Target, an AcrR family transcriptional regulator from Bifidobacterium (possibly a single domain of it): MDDQQLDALHKIRVILRYSLTDAGHAKVTRAVEPSLDDPMTFSANMRFWREQLPQMWLQLIDEGAADGSIVTQYPREASQLLALLLNYWLLPHFYPASKAECRHRVQCLATMMEAIGVPLFDDELVELMVNSAIVACESDK

Starting minibinder, 78 residues: SRVEIASELLEQLRKAVKDNKVDDAIELARIINDIAPFQFHHKIIYALLDLLEKQDSDEDKDRIRAMIKEVAKDKAFI

Co-folded model of the target and the binder:
Amino acid sequence: MDDQQLDALHKIRVILRYSLTDAGHAKVTRAVEPSLDDPMTFSANMRFWREQLPQMWLQLIDEGAADGSIVTQYPREASQLLALLLNYWLLPHFYPASKAECRHRVQCLATMMEAIGVPLFDDELVELMVNSAIVACESDK
Amino acid sequence: SRVEIASELLEQLRKAVKDNKVDDAIELARIINDIAPFQFHHKIIYALLDLLEKQDSDEDKDRIRAMIKEVAKDKAFI
Repeated sequence: MDDQQLDALHKIRVILRYSLTDAGHAKVTRAVEPSLDDPMTFSANMRFWREQLPQMWLQLIDEGAADGSIVTQYPREASQLLALLLNYWLLPHFYPASKAECRHRVQCLATMMEAIGVPLFDDELVELMVNSAIVACESDK
Repeated sequence: SRVEIASELLEQLRKAVKDNKVDDAIELARIINDIAPFQFHHKIIYALLDLLEKQDSDEDKDRIRAMIKEVAKDKAFI
């Protein structure tokens, strides 16, 4: 895969695929997820998802606006929602779900983002997220 | 650059973990956590989890867990 020839939309998809398939990242996620029950840790993570992570998303979305691959009236809102939804709403620790419920949520996220002009989640990425160890739900216990 | 420095320190962290040097590993993790982009944080935690598995001492385990928790404050889960 050659990132040098990709527009911003497809570059973001590549970044997400790497994040979702990294076995080390999945191991880390499972190990640290229970610490979110500590109020201090939760507050720190919520602050990070609110204040820093949206800035990364906004930079990527602005790159897409510049090259025409992302056309949205809501770049700031999309950035904030991606940071929050990917890290809080889709995390089984906060919202336990069966695999079928998890698939429905990821499809819902894909639909919402497409509706506001950020069609980030194609069918391949949706499947990858639903089958990801990071997003995997406890229904397989 | 900060990325280059963080990458070099991460290699040193991995070596300290391999050599079971708890004090060195915790200090390296702290330094990387302070200077690196947040995308490095899961790599720090991964190394510290490997270190944690090597320890018999409850004191050392608790010190490593505390550093993991500190680094995890700025973790992007996806």

The site is mostly helical. The binder's third helix lies along the target's Gly24, His25, Lys27, Val28, Ala31 and Val32, and reaches Phe48, Leu53 and Met56. Its fourth helix ends beside the target's Asn45, and a loop forming its tail runs past the target's Trp49 toward Leu86, Asn87 and Leu91. All structures and outcomes here are a model's predictions, plausible but never checked by measurement.

## Candidate 1: I45Y

The binder's Ile45, in helix 3, rests against the target's Val28 and Val32. Here's the takeaway for I45Y: predicted binding deteriorates. The model cannot place this candidate reliably. A long phenolic side chain may be too much for a spot between two valines.

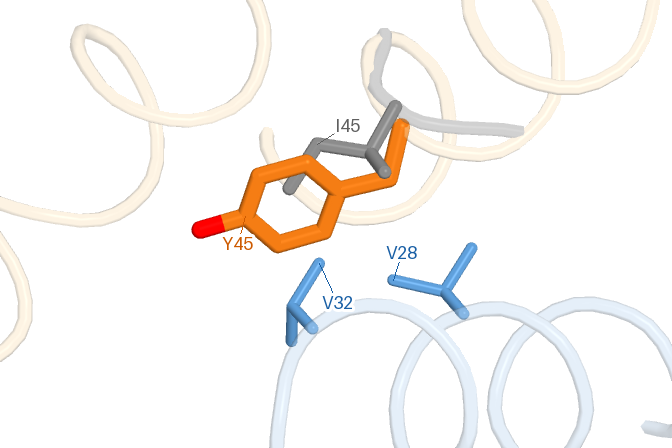
I45Y overlaid on the earlier pose near Val28 and Val32, with the old side chain gray, the new one orange and target residues blue. Only one of the repeated predictions is pictured each time, with dashes for its possible hydrogen bonds; some don't hold up in repeat predictions, and the text doesn't count them.

## Candidate 2: Q39E

The binder's Gln39, in helix 3, only grazes the target's Met56. Put simply, Q39E is predicted to leave the binder sticking about as before. No dependable pose emerges, so the effect of the added charge is uncertain. The starting design remains the running best.

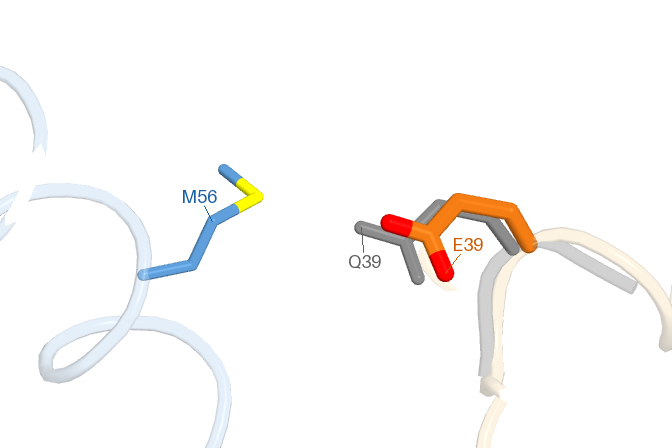
Q39E beside the target's Met56.

## Candidate 3: L49F

Leu49, on the binder's third helix, covers the target's Val28 and Ala31. Note on L49F: predicted binding goes down. The candidate's position is unresolved. A rigid ring plausibly fits these small side chains less well than leucine does.

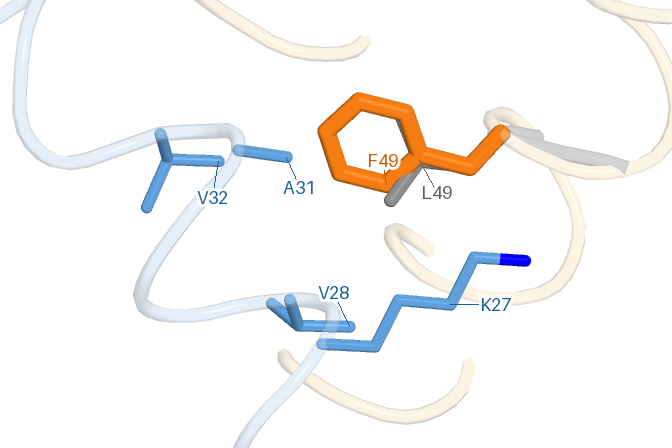
L49F overlaid on the earlier pose, with the target's Lys27, Val28, Ala31 and Val32.

## Candidate 4: I45L

This mutation swaps the binder's Ile45, against the target's Val28 and Val32, for its isomer. For this binder, I45L is expected to hinder binding. Again there is no trustworthy pose. Since leucine keeps the size and hydrophobicity, isoleucine's branching near the backbone may be what suits this spot.

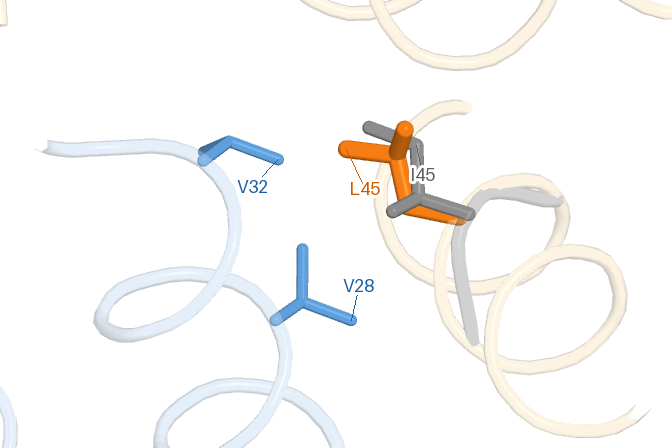
I45L overlaid on the earlier pose, with the target's Val28 and Val32.

## Candidate 5: Y46F

The binder's Tyr46, in helix 3, lies over the target's Gly24, Lys27 and Val28. Modelled binding with Y46F roughly holds. However, the binder docks differently, with Phe46 against the target's Ala8, Lys11, Ile12, Ile15, Leu60 and Glu63. The tie therefore says little about the hydroxyl's role at the original site, and the mutation is not kept.

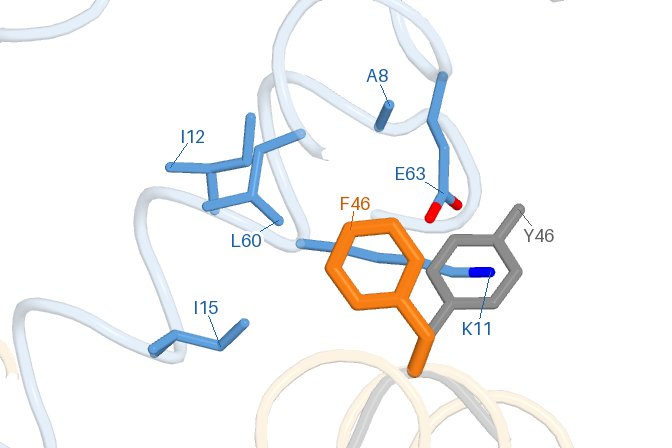
Y46F with the old binder overlaid on the new pose, among the target's Ala8, Lys11, Ile12, Ile15, Leu60 and Glu63.

## Candidate 6: Y46Q

The binder's Tyr46 now gives up its whole ring, which meets the target's Gly24, Lys27 and Val28. Here's the takeaway for Y46Q: predicted binding improves. Gln46 only brushes Gly24 and Val28, so added contact does not explain the gain. A flexible polar side chain may sit more easily here than an aromatic one. This becomes the running best.

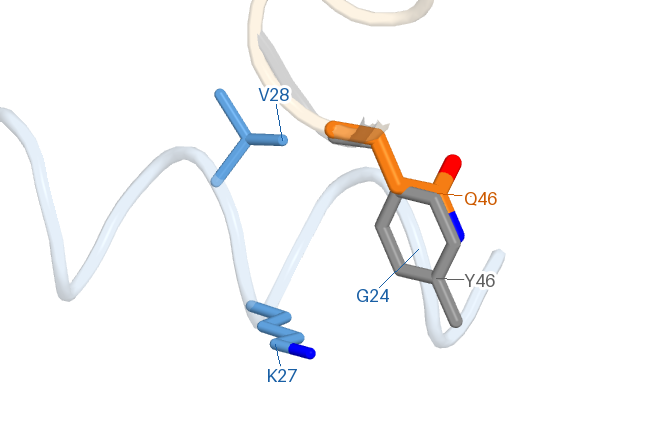
Y46Q with the target's Gly24, Lys27 and Val28.

## Candidate 7: A72L

The binder's Ala72, in helix 4, touches the target's Val32, and its backbone hydrogen-bonds to the target's Asn45. Put simply, A72L is expected to leave the binder sticking about as tightly. Leu72 keeps both contacts and reaches the target's Thr41, while the binder's Gln46 settles onto Val28. There seems to be room but no reward for leucine, and alanine stays.

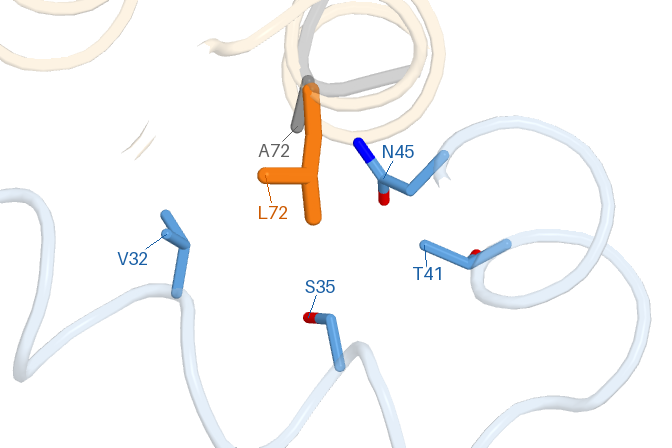
A72L with the target's Val32, Ser35, Thr41 and Asn45.

## Candidate 8: D74N

Asp74, in the binder's tail, leans on the target's Phe48. Note on D74N: predicted binding stays put. Asn74 makes the same contact, suggesting that the charge matters little here. The running best is unchanged.

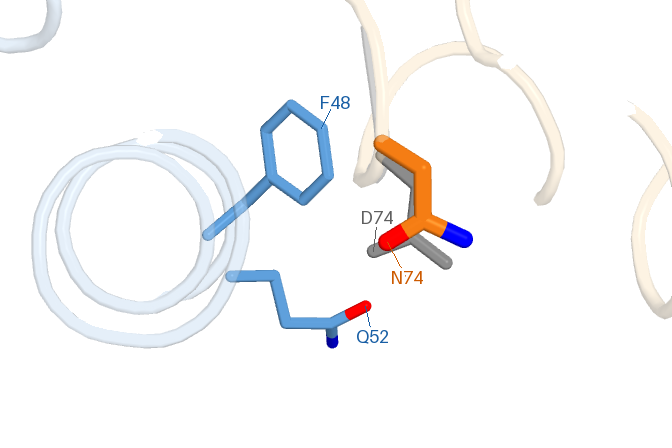
D74N with the target's Phe48 and Gln52.

## Candidate 9: H42I

The binder's His42, in helix 3, sits against the target's His25 and Val28. For this binder, H42I is computed to be about binding-neutral. Ile42 meets the same pair, so filling the space may matter more than polarity. Histidine stays.

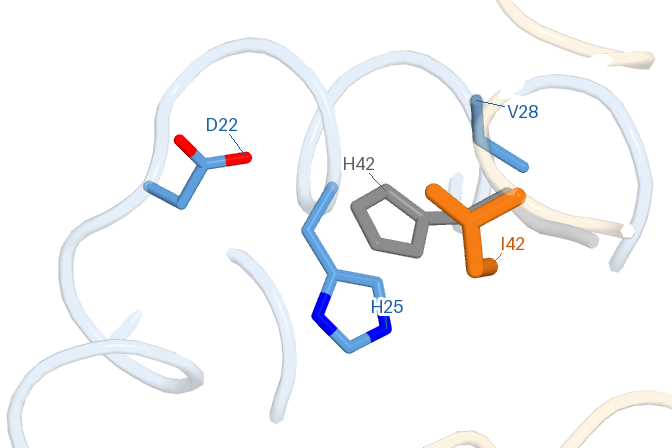
H42I with the target's Asp22, His25 and Val28.

## Candidate 10: L49A, K69E, A72R, F77E

The binder's Leu49 covers the target's Val28 and Ala31, Lys69 in helix 4 forms a salt bridge with the target's Asp38, and Ala72 meets Val32 and Asn45. In the tail, Phe77 nestles among the target's Thr29, Val32, Leu36, Trp49 and Leu91. Predicted binding with these four mutations worsens sharply. No pose is reliable. Lost packing, a reversed charge beside Asp38 and an acid in a hydrophobic pocket could all contribute, but none is isolated.

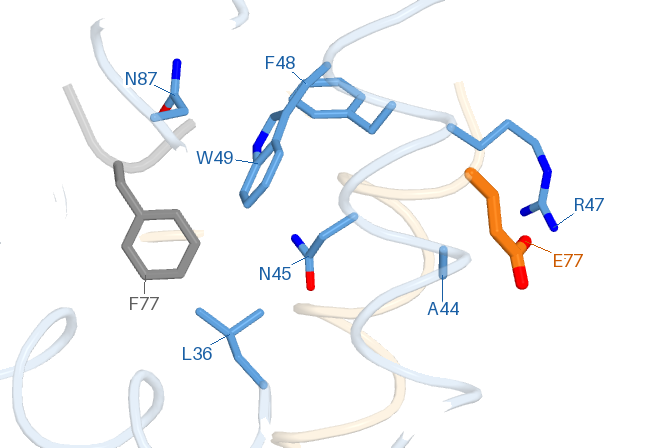
F77E overlaid on the earlier pose, with target residues including Leu36, Phe48, Trp49 and Asn87.

## Candidate 11: K43E, L49E, A72G, K75T

The binder's Lys43, in helix 3, skims the target's Tyr18, while Leu49 and Ala72 lie on the Val28, Ala31 and Val32 patch. Lys75, in the tail, hydrogen-bonds to the target's His25 and Thr29 and lies across Val28 and Val32. Here's the takeaway for this set: predicted binding deteriorates. The complex is poorly defined. An acid on a nonpolar patch and a helix-loosening glycine are possible causes, though their effects cannot be separated from the rest.

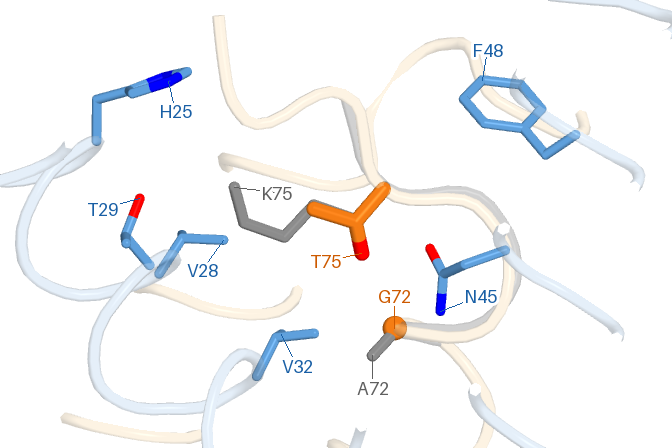
K75T and A72G with target residues including His25, Thr29, Val32 and Asn45.

## Candidate 12: I78V

The binder's last residue, Ile78, contacts the target's Leu20, Leu86 and Ile134, with a backbone hydrogen bond to Asn87. Put simply, I78V is predicted to leave the grip much as it was. Val78 retains only Leu86 and the hydrogen bond, so the extra reach appears dispensable. Isoleucine stays.

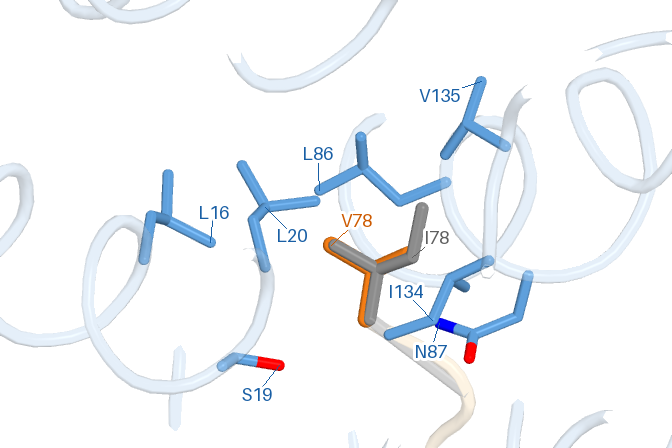
I78V with target residues including Leu20, Leu86, Asn87 and Ile134.

## Candidate 13: K43L, I45E, F77Y, I78V

The binder's Lys43 is at the fringe by the target's Tyr18, Ile45 sits on Val28 and Val32, Phe77 fills the pocket by Trp49, and Ile78 rests by Leu86. Note on this combination: predicted binding goes down steeply. The model finds no convincing placement. I45E is a natural suspect, since it puts a charge where even leucine fares worse, but it is not tested alone.

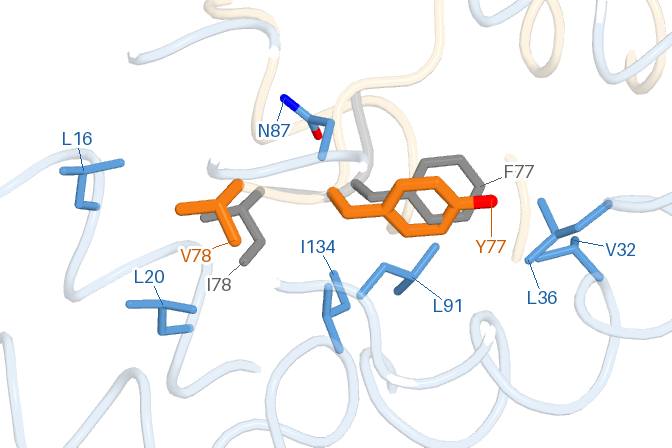
F77Y and I78V with target residues including Leu20, Val32, Leu36, Asn87 and Leu91.

## Candidate 14: K75L

The binder's Lys75 hydrogen-bonds to the target's His25 and Thr29, crosses Val28 and Val32, and bonds through its backbone to Trp49. For this binder, K75L is predicted to help binding greatly. Of those contacts, Leu75 keeps only the backbone bond. Elsewhere, the binder's Gln46 settles on the target's Gly24, and its Lys73 gains a backbone-to-backbone hydrogen bond with the target's Asn45.

The contacts alone do not explain so large a gain. Perhaps burying lysine's charge costs more than its hydrogen bonds repay. Threonine also removes that charge in candidate 11, but three other mutations obscure its effect. This is the new running best.

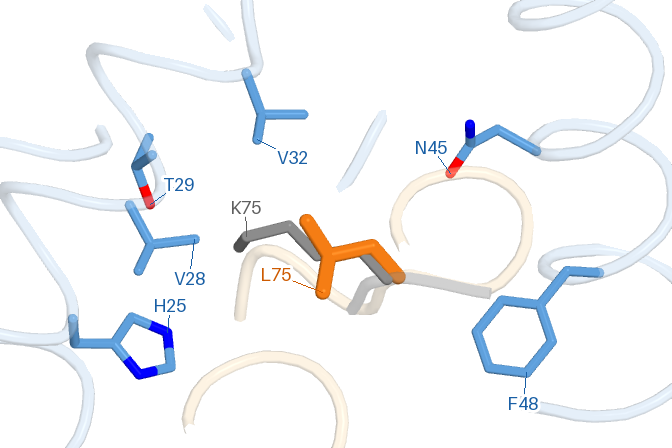
K75L with target residues including His25, Val28, Thr29 and Val32.

## Candidate 15: E27R

The binder's Glu27, in helix 2, has no lasting contact with the target. Predicted binding with E27R holds. Arg27 makes none either, which probably explains why reversing the charge matters so little. It is not kept.

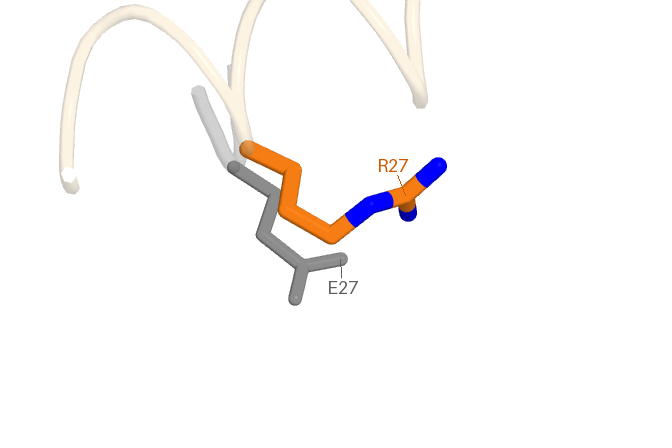
E27R, with no target residue near enough to draw.

## Candidate 16: D50N

The binder's Asp50, in helix 3, forms a salt bridge with the target's Lys27. Here's the takeaway for D50N: predicted binding holds steady. Asn50 hydrogen-bonds to the same lysine, while the binder's Lys73 loses its backbone-to-backbone bond with the target's Asn45. A neutral partner seems sufficient for Lys27. The running best is unchanged.

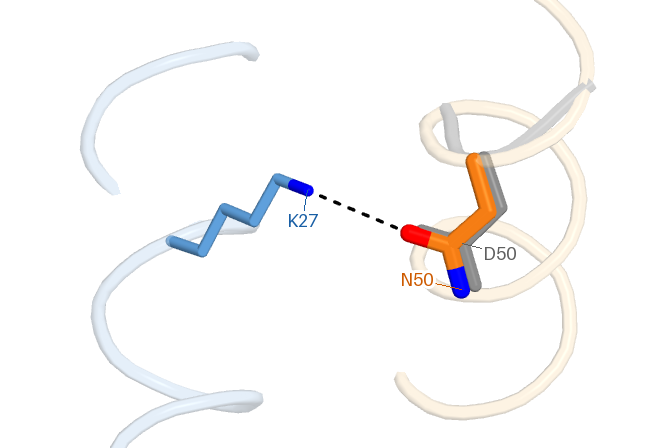
D50N with the target's Lys27.

## Candidate 17: F38S, Q39R, L49W, F77L

In helix 3, the binder's Phe38 lies against the target's Phe48, Leu53 and Met56, Gln39 grazes Met56, and Leu49 covers Lys27, Val28 and Ala31. Phe77 occupies the pocket by the target's Trp49. Put simply, these mutations are predicted to make the binder stick far less tightly.

Ser38 keeps only Phe48, Arg39 has no stable partner, and Trp49 of the binder touches only Ala31. Leu77 loses the target's Val32 and Leu36, though its backbone gains a bond to His25. The binder's Glu53 also loses a salt bridge with the target's Lys27. Thinner packing at several places is the likely cost, with no single mutation identifiable as the cause.

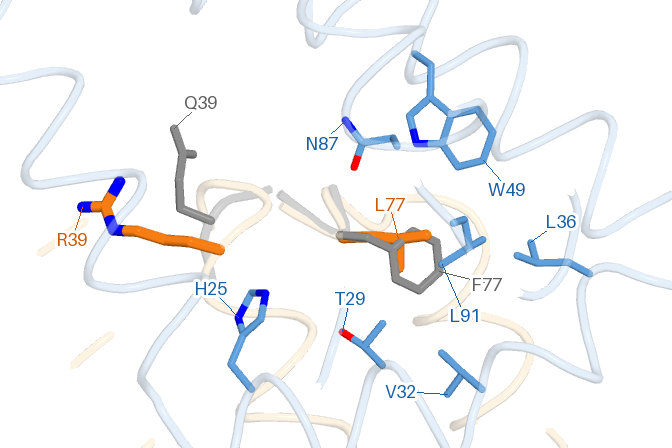
F77L and Q39R with target residues including His25, Thr29, Trp49 and Leu91.

## Candidate 18: F38W, Q46E, D50N, F77Y

The binder's Phe38 meets the target's Phe48, Leu53 and Met56, Gln46 rests on Gly24, Asp50 pairs with Lys27, and Phe77 sits in its pocket. Note on these four mutations: predicted binding goes up.

Trp38 and Glu46 keep the same partners, and Asn50 hydrogen-bonds to Lys27. Tyr77 retains the pocket contacts, adding the target's Glu33 and a backbone bond to His25. Larger aromatics may fill both hydrophobic sites better, but the credit belongs to the set. D50N alone is neutral, and F77Y also appears in the much poorer candidate 13, so tyrosine guarantees nothing. All four are carried forward.

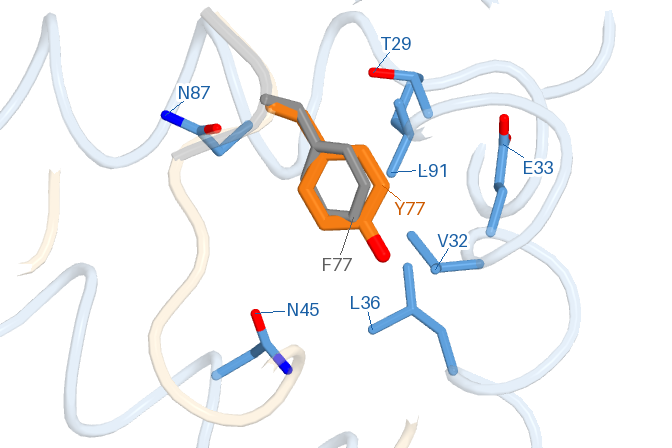
F77Y with target residues including Thr29, Val32, Glu33, Leu36 and Asn87.

## The best design and what the target wants

Candidate 18 is the best overall, differing from the start by F38W, Y46E, D50N, K75L and F77Y. It is predicted to bind far better than the starting design, with a confidently modelled interface.

Final sequence: SRVEIASELLEQLRKAVKDNKVDDAIELARIINDIAPWQFHHKIIEALLNLLEKQDSDEDKDRIRAMIKEVAKDLAYI

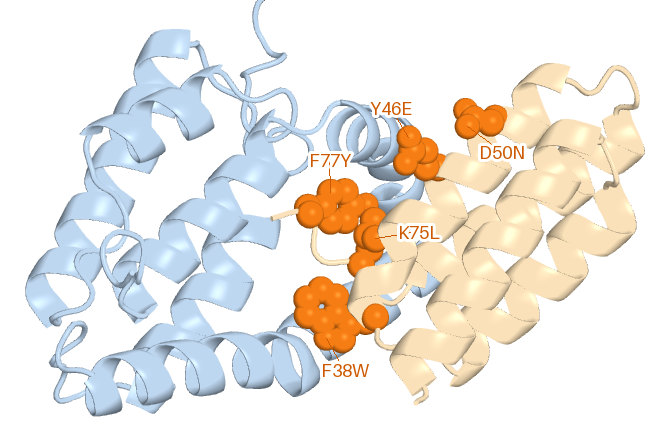
The final complex, with the target pale blue, the binder pale orange and side chains that differ from the start as orange spheres.

The predictions favor a binder that lays Ile45 and Leu49 on the target's Val28, Ala31 and Val32, with large aromatics at binder positions 38 and 77. The first faces the target's Phe48, Leu53 and Met56, and the second fills the pocket by Leu36, Trp49 and Leu91. Leucine is strongly preferred to lysine at binder position 75, and a flexible polar residue to tyrosine at 46.

Backbone hydrogen bonds from the end of helix 4 and the tail reach the target's Asn45, Trp49 and Asn87. At the edges, the binder's Asn50 and Glu53 engage the target's Lys27, and its Lys69 pairs with Asp38. Binder positions 42, 50, 72, 74 and 78 tolerate the single mutations tried.

The predictions argue against reshaping the binder's Ile45, even to leucine, and against a ring at 49. More tentatively, since the evidence comes from combined mutations, they discourage acids at 45, 49 or 77 and smaller side chains at 38 or 77.